Interviewer: Which surface does this 81-residue minibinder cover? The target is a phage-related protein from Bacillota.

Target: MTDHNDLVNHPSHYKKFNFEAIEVIDEVAPAFEPKLSFSIGNALKYILRAPFKGTTSQDLEKAVWYLKHAIKLLDVK

Starting binder: NEEEEEIRKFFRRLRRKIKKLFEKIIKSYDEEEEELLEEEEKDEELIEEVKKIKRLLYEIRDLLLEIADRVEEENLEELNQ

In silico complex, binder last:
């Protein structure tokens, strides 16, 4: 029975995902050119925000938009 | 040459980190979906939402990998100019 209560009340595993995502962000964000930093930063923001706001798929759809925008910027030479 | 190999090494590491991050995130949603499917009274709306989230995470992973590939190509092209 205590295992069932622990399973229902698991906010800590969502916090772990955010810490690991932050580590990857710190390594990923500097790798990209300044023209991409706004789009990549916003995409990562929405990925990190998604577990907390109750609008998870909506936030991830915003992340997709910003990443596609970054690709459009790479297409402009 | 050494400069070219350093660029390739950097982007291999970057792609590996992207894949590992999304593998962990997606695994968590796989586990959430499994728990929802085992419930006696299934919440079908929530199950479909978790499936949608997983599809979006796969798309985001692939977009990030594409961007990494494109930036690597640009860096290699600049090196050869």
């Amino acid at each position: 029975m205590t295992d069932h209560n622990d399973l229902v009340n698991h906010p800590s595993h969502y916090k772990k995902f955010n810490f690991e995502a932050i580590e990857v962000i710190d390594e990923v964000a500097p790798a990209f050119e300044p023209k991409l930093s706004f789009s990549i930063g916003n995409a990562l923001k929405y990925i990190l925000r998604a577990p907390f706001k109750g609008t998870t798929s909506q936030d991830l759809e915003k992340a997709v938009w910003y990443l596609k925008h970054a690709i459009k910027l790479l297409d402009v030479k | 040459n050494e400069e070219e190999e350093e660029i390739r090494k950097f982007f291999r590491r970057l792609r590996r980190k992207i894949k590992k991050l999304f593998e962990k995130i997606i695994k968590s949603y796989d586990e959430e979906e499994e728990e929802l499917l085992e419930e006696e009274e299934k919440d079908e709306e929530l199950i479909e939402e978790v499936k949608k989230i997983k599809r979006l995470l796969y798309e985001i992973r692939d977009l990030l990998l594409e961007i990494a590939d494109r930036v690597e190509e640009e860096n290699l092209e600049e090196l050869n100019q």

Designer: A helical face with a hydrophobic middle and charged edges. Binder helix 1 runs along the target's F17, E20, E27 and V28, while helix 2 covers its L60, V64, L67 and I71. All structures and outcomes here are computed, so real binding may differ. Each mutant is compared with the template, the best design so far.

Interviewer: Are Y29T and K52L likely to reinforce the interaction?

Designer: No, it is likely left as is. In helix 1, T29 gives up a faint touch on the target's T56. In helix 2, L52 still meets the target's S57 but cannot keep lysine's salt bridge to E61, which seems dispensable here.

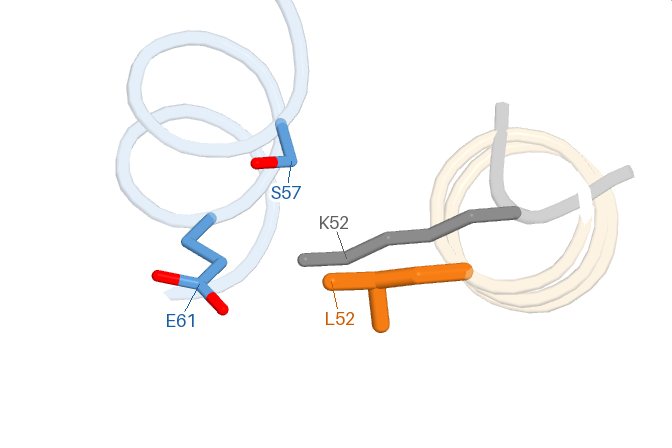
K52L beside the target's S57 and E61, with the old side chain gray, the new one orange and target residues blue. Dashes in these pictures mark polar contacts in a single prediction; only those that persist from model to model count as bonds in the text.

Interviewer: Is the F10K, I60N mutant likely to gain or lose affinity?

Designer: Likely to gain, and it becomes the template. K10 rests on the target's A31, as phenylalanine did. N60, central in helix 2, still fits against the target's I47, A63, V64 and L67, and adds hydrogen bonds to the backbone of L60 and V64. Those may offset burying a polar group, though neither mutation is tested alone.

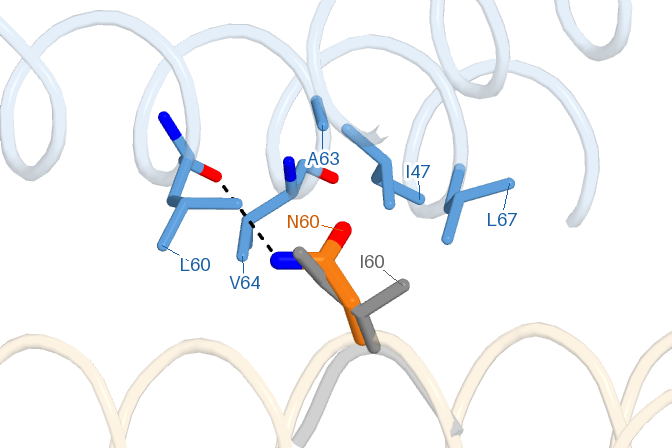
I60N among the target's I47, L60, A63, V64 and L67.

Interviewer: How does L63M with V71I fare?

Designer: Worse, in the prediction. M63 keeps leucine's partners on the target, V64, L67 and K68, while I71 stays on F32 and trades L74 for L36. Binder K10 loses the target's A31, and binder E59 its salt bridge to K68, so the new shapes may disturb the wider fit.

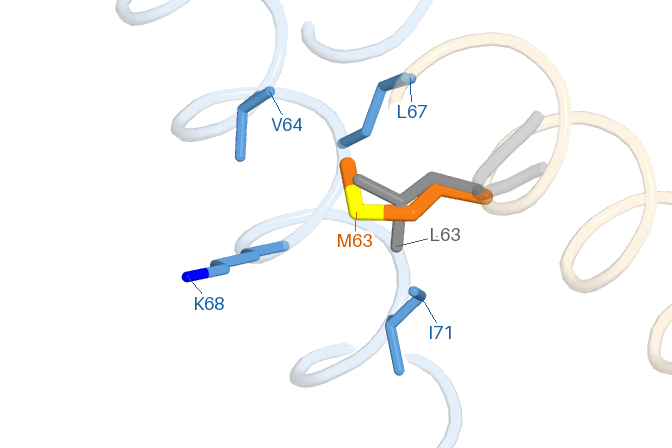
L63M near the target's V64, L67, K68 and I71.

Interviewer: Do K17R, I25K, N60K and N75K together hurt or help?

Designer: They are predicted to hurt badly, leaving no reliable placement on the target. I suspect K60, which puts a charge in asparagine's largely hydrophobic site, but K25 also replaces a nonpolar contact with the target's F17.

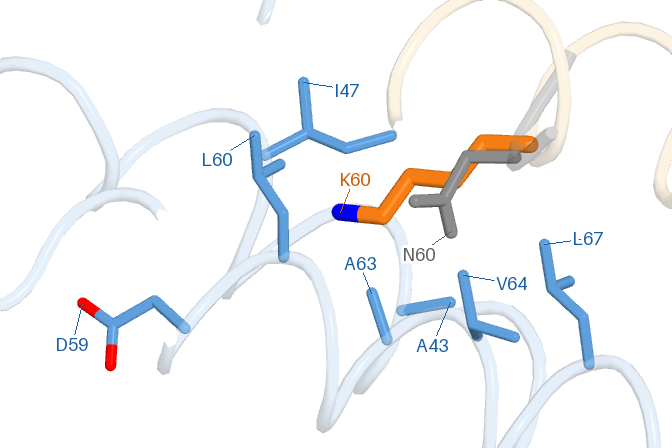
N60K with the target's A43, I47, D59, L60, A63, V64 and L67.

Interviewer: Do A68E and V71S make the binder stickier?

Designer: Yes, stickier as modelled, and both carry forward. These helix 2 positions keep touching the target's F32, though the smaller serine lets go of L74. Binder K10 gains a hydrogen bond to the backbone of the target's A31, so this end may seat better.

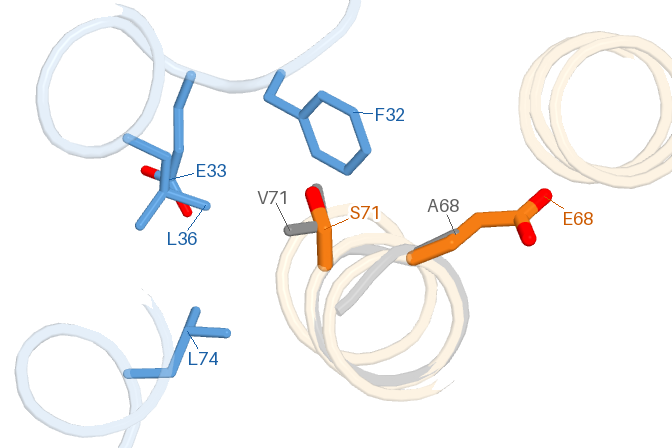
V71S and A68E near the target's F32, E33, L36 and L74.

Interviewer: Is the L14V, S28Y mutant predicted to be the better binder?

Designer: No, predicted comparable, so the template stays. In helix 1, the shorter V14 holds the target's V28 and F32 but loses A31, while Y28 meets F17 as serine did. Binder I18 picks up the target's V28 and Y29 its P51, perhaps compensating.

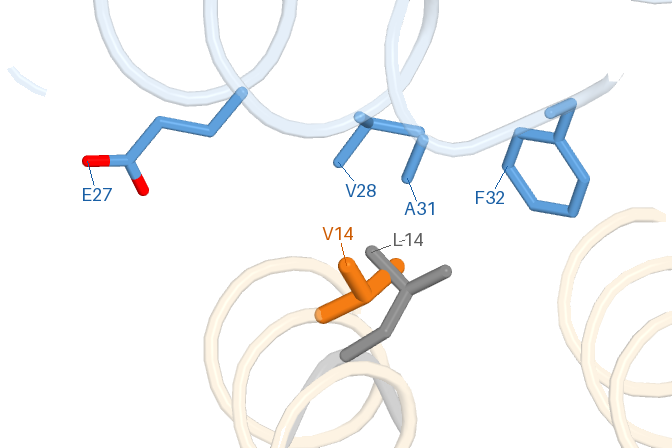
L14V beside the target's E27, V28, A31 and F32.

Interviewer: Is S28Y with N75E likely to strengthen the interaction?

Designer: No, it likely stays much the same. Y28 leaves the target's F17 for H13 and Y14, hydrogen bonding to the latter. E75 only grazes the target's A31, which binder K10 stops resting against. A new hydrogen bond need not bring a net gain.

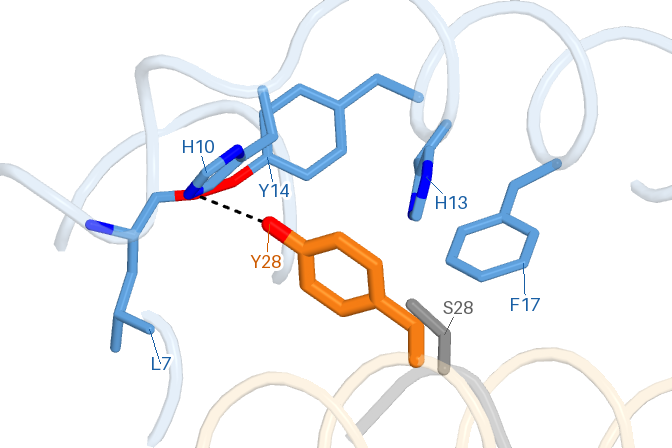
S28Y with the target's L7, H10, H13, Y14 and F17.

Interviewer: Would K24F, I25M, Y29L and R70K gain or lose affinity?

Designer: They would likely lose a great deal, and the pose becomes uncertain. F24 cannot keep lysine's salt bridge to the target's E20, and K70 alters the partner of its D75. Binder I25 and Y29 make only light contacts in the template. I cannot single out a cause.

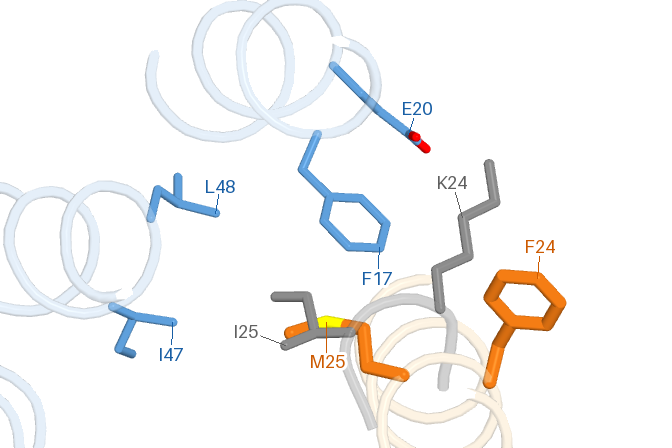
K24F and I25M laid onto the template's pose, with the target's F17, E20, I47 and L48.

Interviewer: How does Y29L with E66T compare with the template?

Designer: Far worse in the model, with no dependable pose. Binder Y29 only brushes the target's P51 and T56, and E66 its I71, so contacts don't explain this. Both Y29L mutants fare badly, yet threonine was tolerated there, so tyrosine itself seems not to be required.

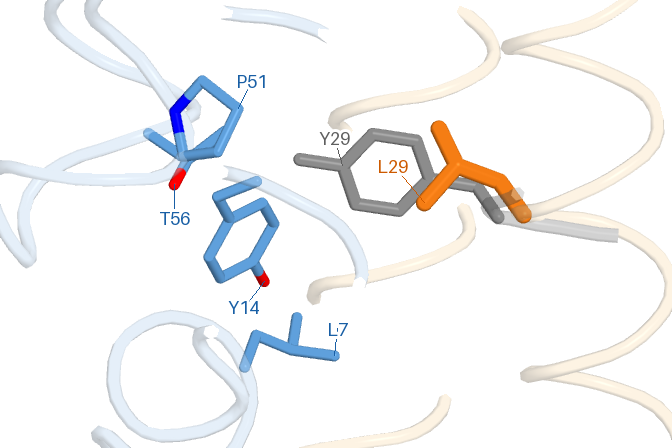
Y29L laid onto the template's pose, with the target's L7, Y14, P51 and T56.

Interviewer: Do K17N, K24F, N60Y and L63I help or hurt binding?

Designer: The prediction is that they hurt. N17 and F24 give up salt bridges to the target's E27 and E20. Bulky Y60 stays in the central site but loses the hydrogen bond to the target's V64 backbone. I63, branched close to its own backbone, keeps only L67. Any of these could contribute.

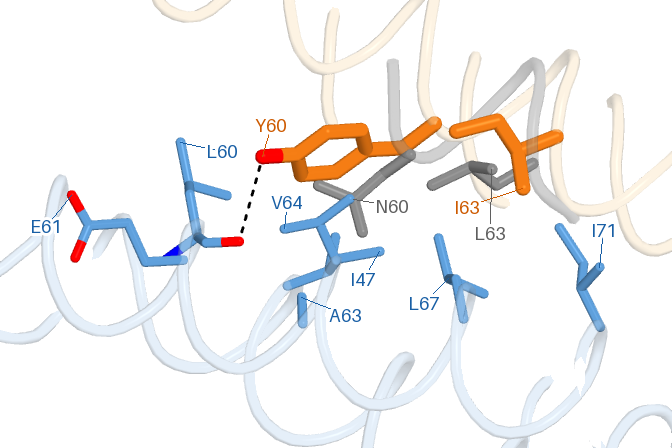
N60Y and L63I with the target's I47, L60, E61, A63, V64, L67 and I71.

Interviewer: Is the binder stickier with K17R and E74R?

Designer: No, it is expected to be about equally sticky. R17 preserves the salt bridge to the target's E27. R74, late in helix 2, turns repulsion from the target's E33 into a salt bridge and hydrogen bonds to the L74 backbone. But glutamate's attraction to the target's K35 becomes repulsion, so the effects may cancel.

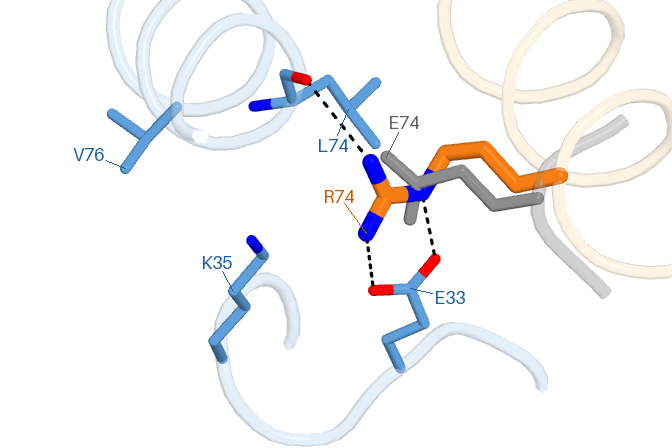
E74R near the target's E33, K35, L74 and V76.

Interviewer: Are E45Q and I67M predicted to give a better binder?

Designer: No, predicted far worse, without a trustworthy docking. Binder E45 has no lasting target contact, whereas I67 nestles among the target's F32, L67, A70, I71 and L74. That points to I67M: flexible methionine may fill this hydrophobic patch less well than branched isoleucine.

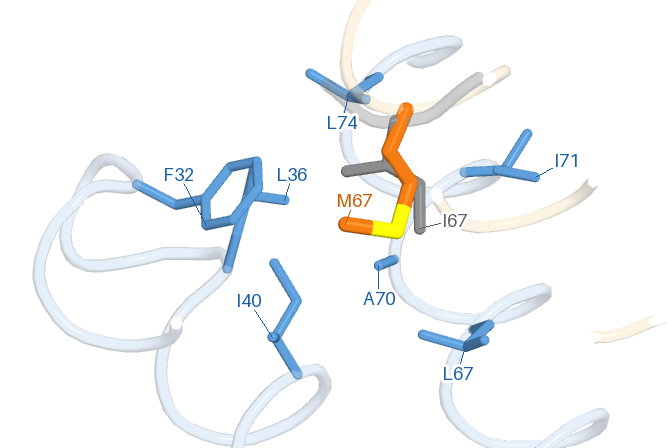
I67M laid onto the template's pose, with the target's F32, L36, I40, L67, A70, I71 and L74.

Interviewer: Are E49D and L56D likely to reinforce the interaction?

Designer: No, it is likely severely undermined, and the model cannot settle on a pose. Both sit in helix 2. The shorter D49 may miss glutamate's hydrogen bond to the target's S57. D56 puts a negative charge where leucine lies against the target's L60 and acidic E61, plausibly costing packing and adding repulsion.

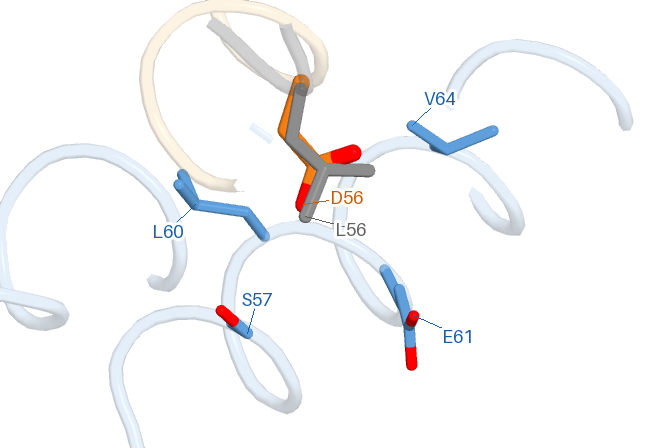
L56D laid onto the template's pose, with the target's S57, L60, E61 and V64.

Interviewer: Should L14V with L63W gain or lose affinity?

Designer: It is likely to lose heavily, with no convincing complex. V14 was tolerated earlier, so suspicion falls on W63. Tryptophan may be too large for leucine's place against the target's V64, L67 and K68.

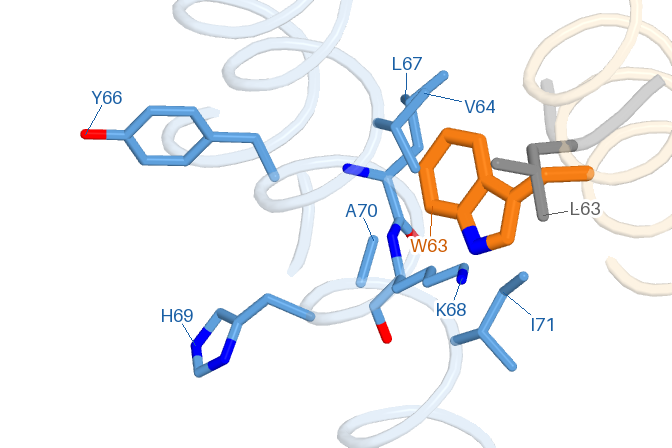
L63W laid onto the template's pose, with the target's V64, Y66, L67, K68, H69, A70 and I71.

Interviewer: How does the D43Y, E49N mutant fare?

Designer: Far worse by prediction, and its placement is unclear. Binder D43 lies in the connecting loop, without a regular target partner. N49, like aspartate, is shorter than glutamate and may not reach the target's S57, although neither replacement is tested alone.

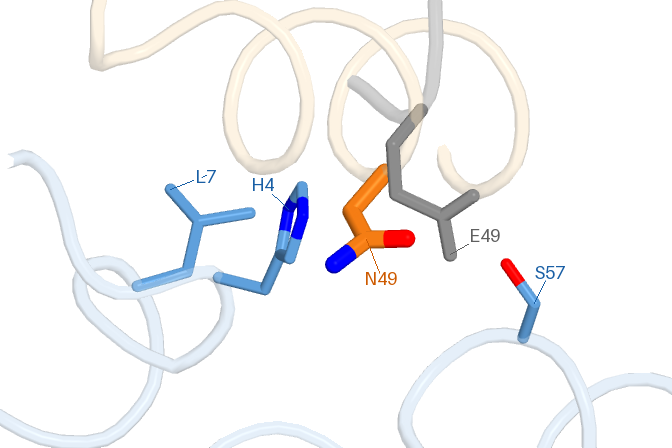
E49N laid onto the template's pose, with the target's H4, L7 and S57.

Interviewer: Do L14V, I25W, N60I and L64I hurt or help?

Designer: They hurt, as computed. W25 lies against the target's F17 and I47, and I64 keeps its L67. However, I60 has no amide for the backbone hydrogen bonds, V14 only skims the target's E27 and V28, and binder K10 loses A31. Added hydrophobic bulk apparently does not make up for that.

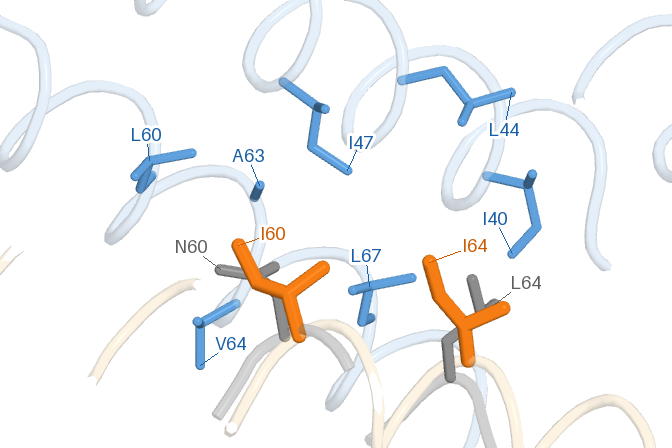
N60I and L64I with the target's I40, L44, I47, L60, A63, V64 and L67.

Interviewer: Do L14V, S28Y, L46A and N75E make it stickier?

Designer: Yes, predicted stickier, and this is the new template. V14 holds the target's V28 and F32, while binder F11 gains F32, I18 gains V28 and Y29 gains P51. Y28 and A46 have no steady partners, and E75 just brushes the target's A31. Helix 1 may settle better, but no single mutation earns the credit.

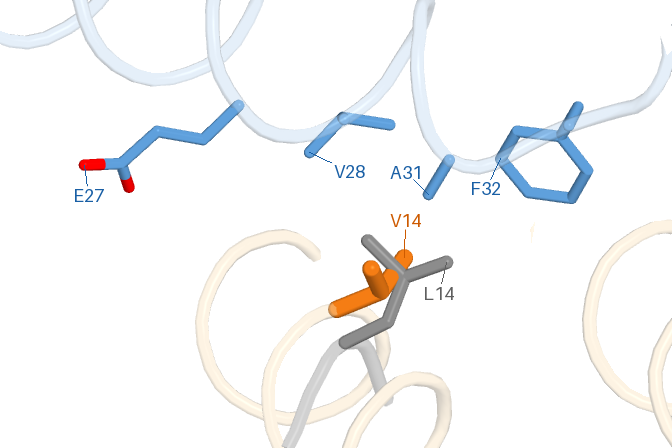
L14V with the target's E27, V28, A31 and F32.

Interviewer: Is the K42E, E68A mutant predicted to bind better?

Designer: No, predicted comparable, so neither is kept. Loop position 42 stays clear of the target, and A68 touches its F32 as glutamate does. Binder N60 and L64 lose some packing at no evident cost. Position 68 seems not to need a charge.

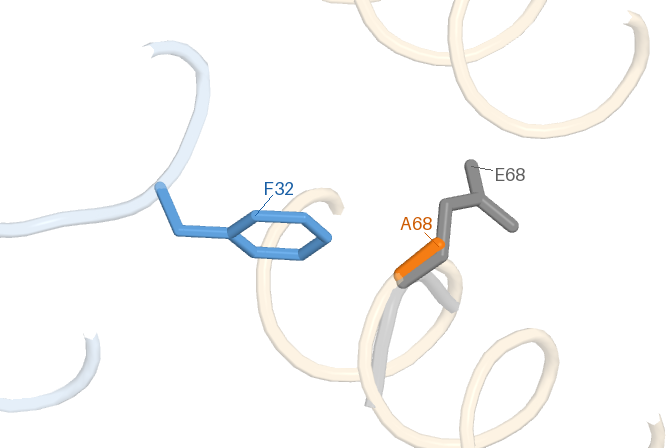
E68A beside the target's F32.

Interviewer: Which design comes out best overall?

Designer: The one carrying F10K, L14V, S28Y, L46A, I60N, A68E, V71S and N75E. It is predicted to bind far better than the start, with a confidently modelled interface.

Final binder: NEEEEEIRKKFRRVRRKIKKLFEKIIKYYDEEEEELLEEEEKDEEAIEEVKKIKRLLYENRDLLLEIEDRSEEEELEELNQ

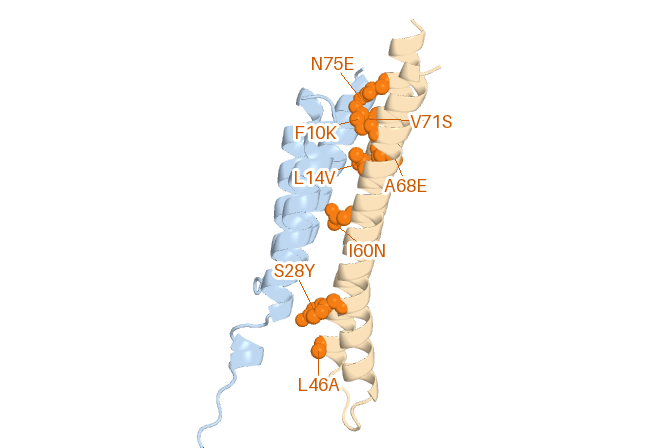
The final complex, with the target pale blue, the binder pale orange and side chains that differ from the start as orange spheres.

Interviewer: What does this target want from a binder?

Designer: The predictions favor medium-sized hydrophobic side chains along helix 2: binder L56, L63 and I67 over the target's L60, V64, L67 and I71. Between them, they favor N60, whose small amide reaches the target's backbone. In helix 1, binder F11, V14 and I18 cover the target's V28 and F32, and K10 hydrogen bonds to its A31.

At the edges, the favored designs keep positive residues at binder positions 17, 24 and 70, facing the target's E27, E20 and D75, and a glutamate at 49 for its S57. Positions 52, 68 and 74 look more forgiving.

Since the mutations come in groups, the warnings are inferences: avoid charge at binder positions 56 and 60, large rings at 60 and 63, methionine at 63 and 67, shorter side chains at 49, and leucine at 29.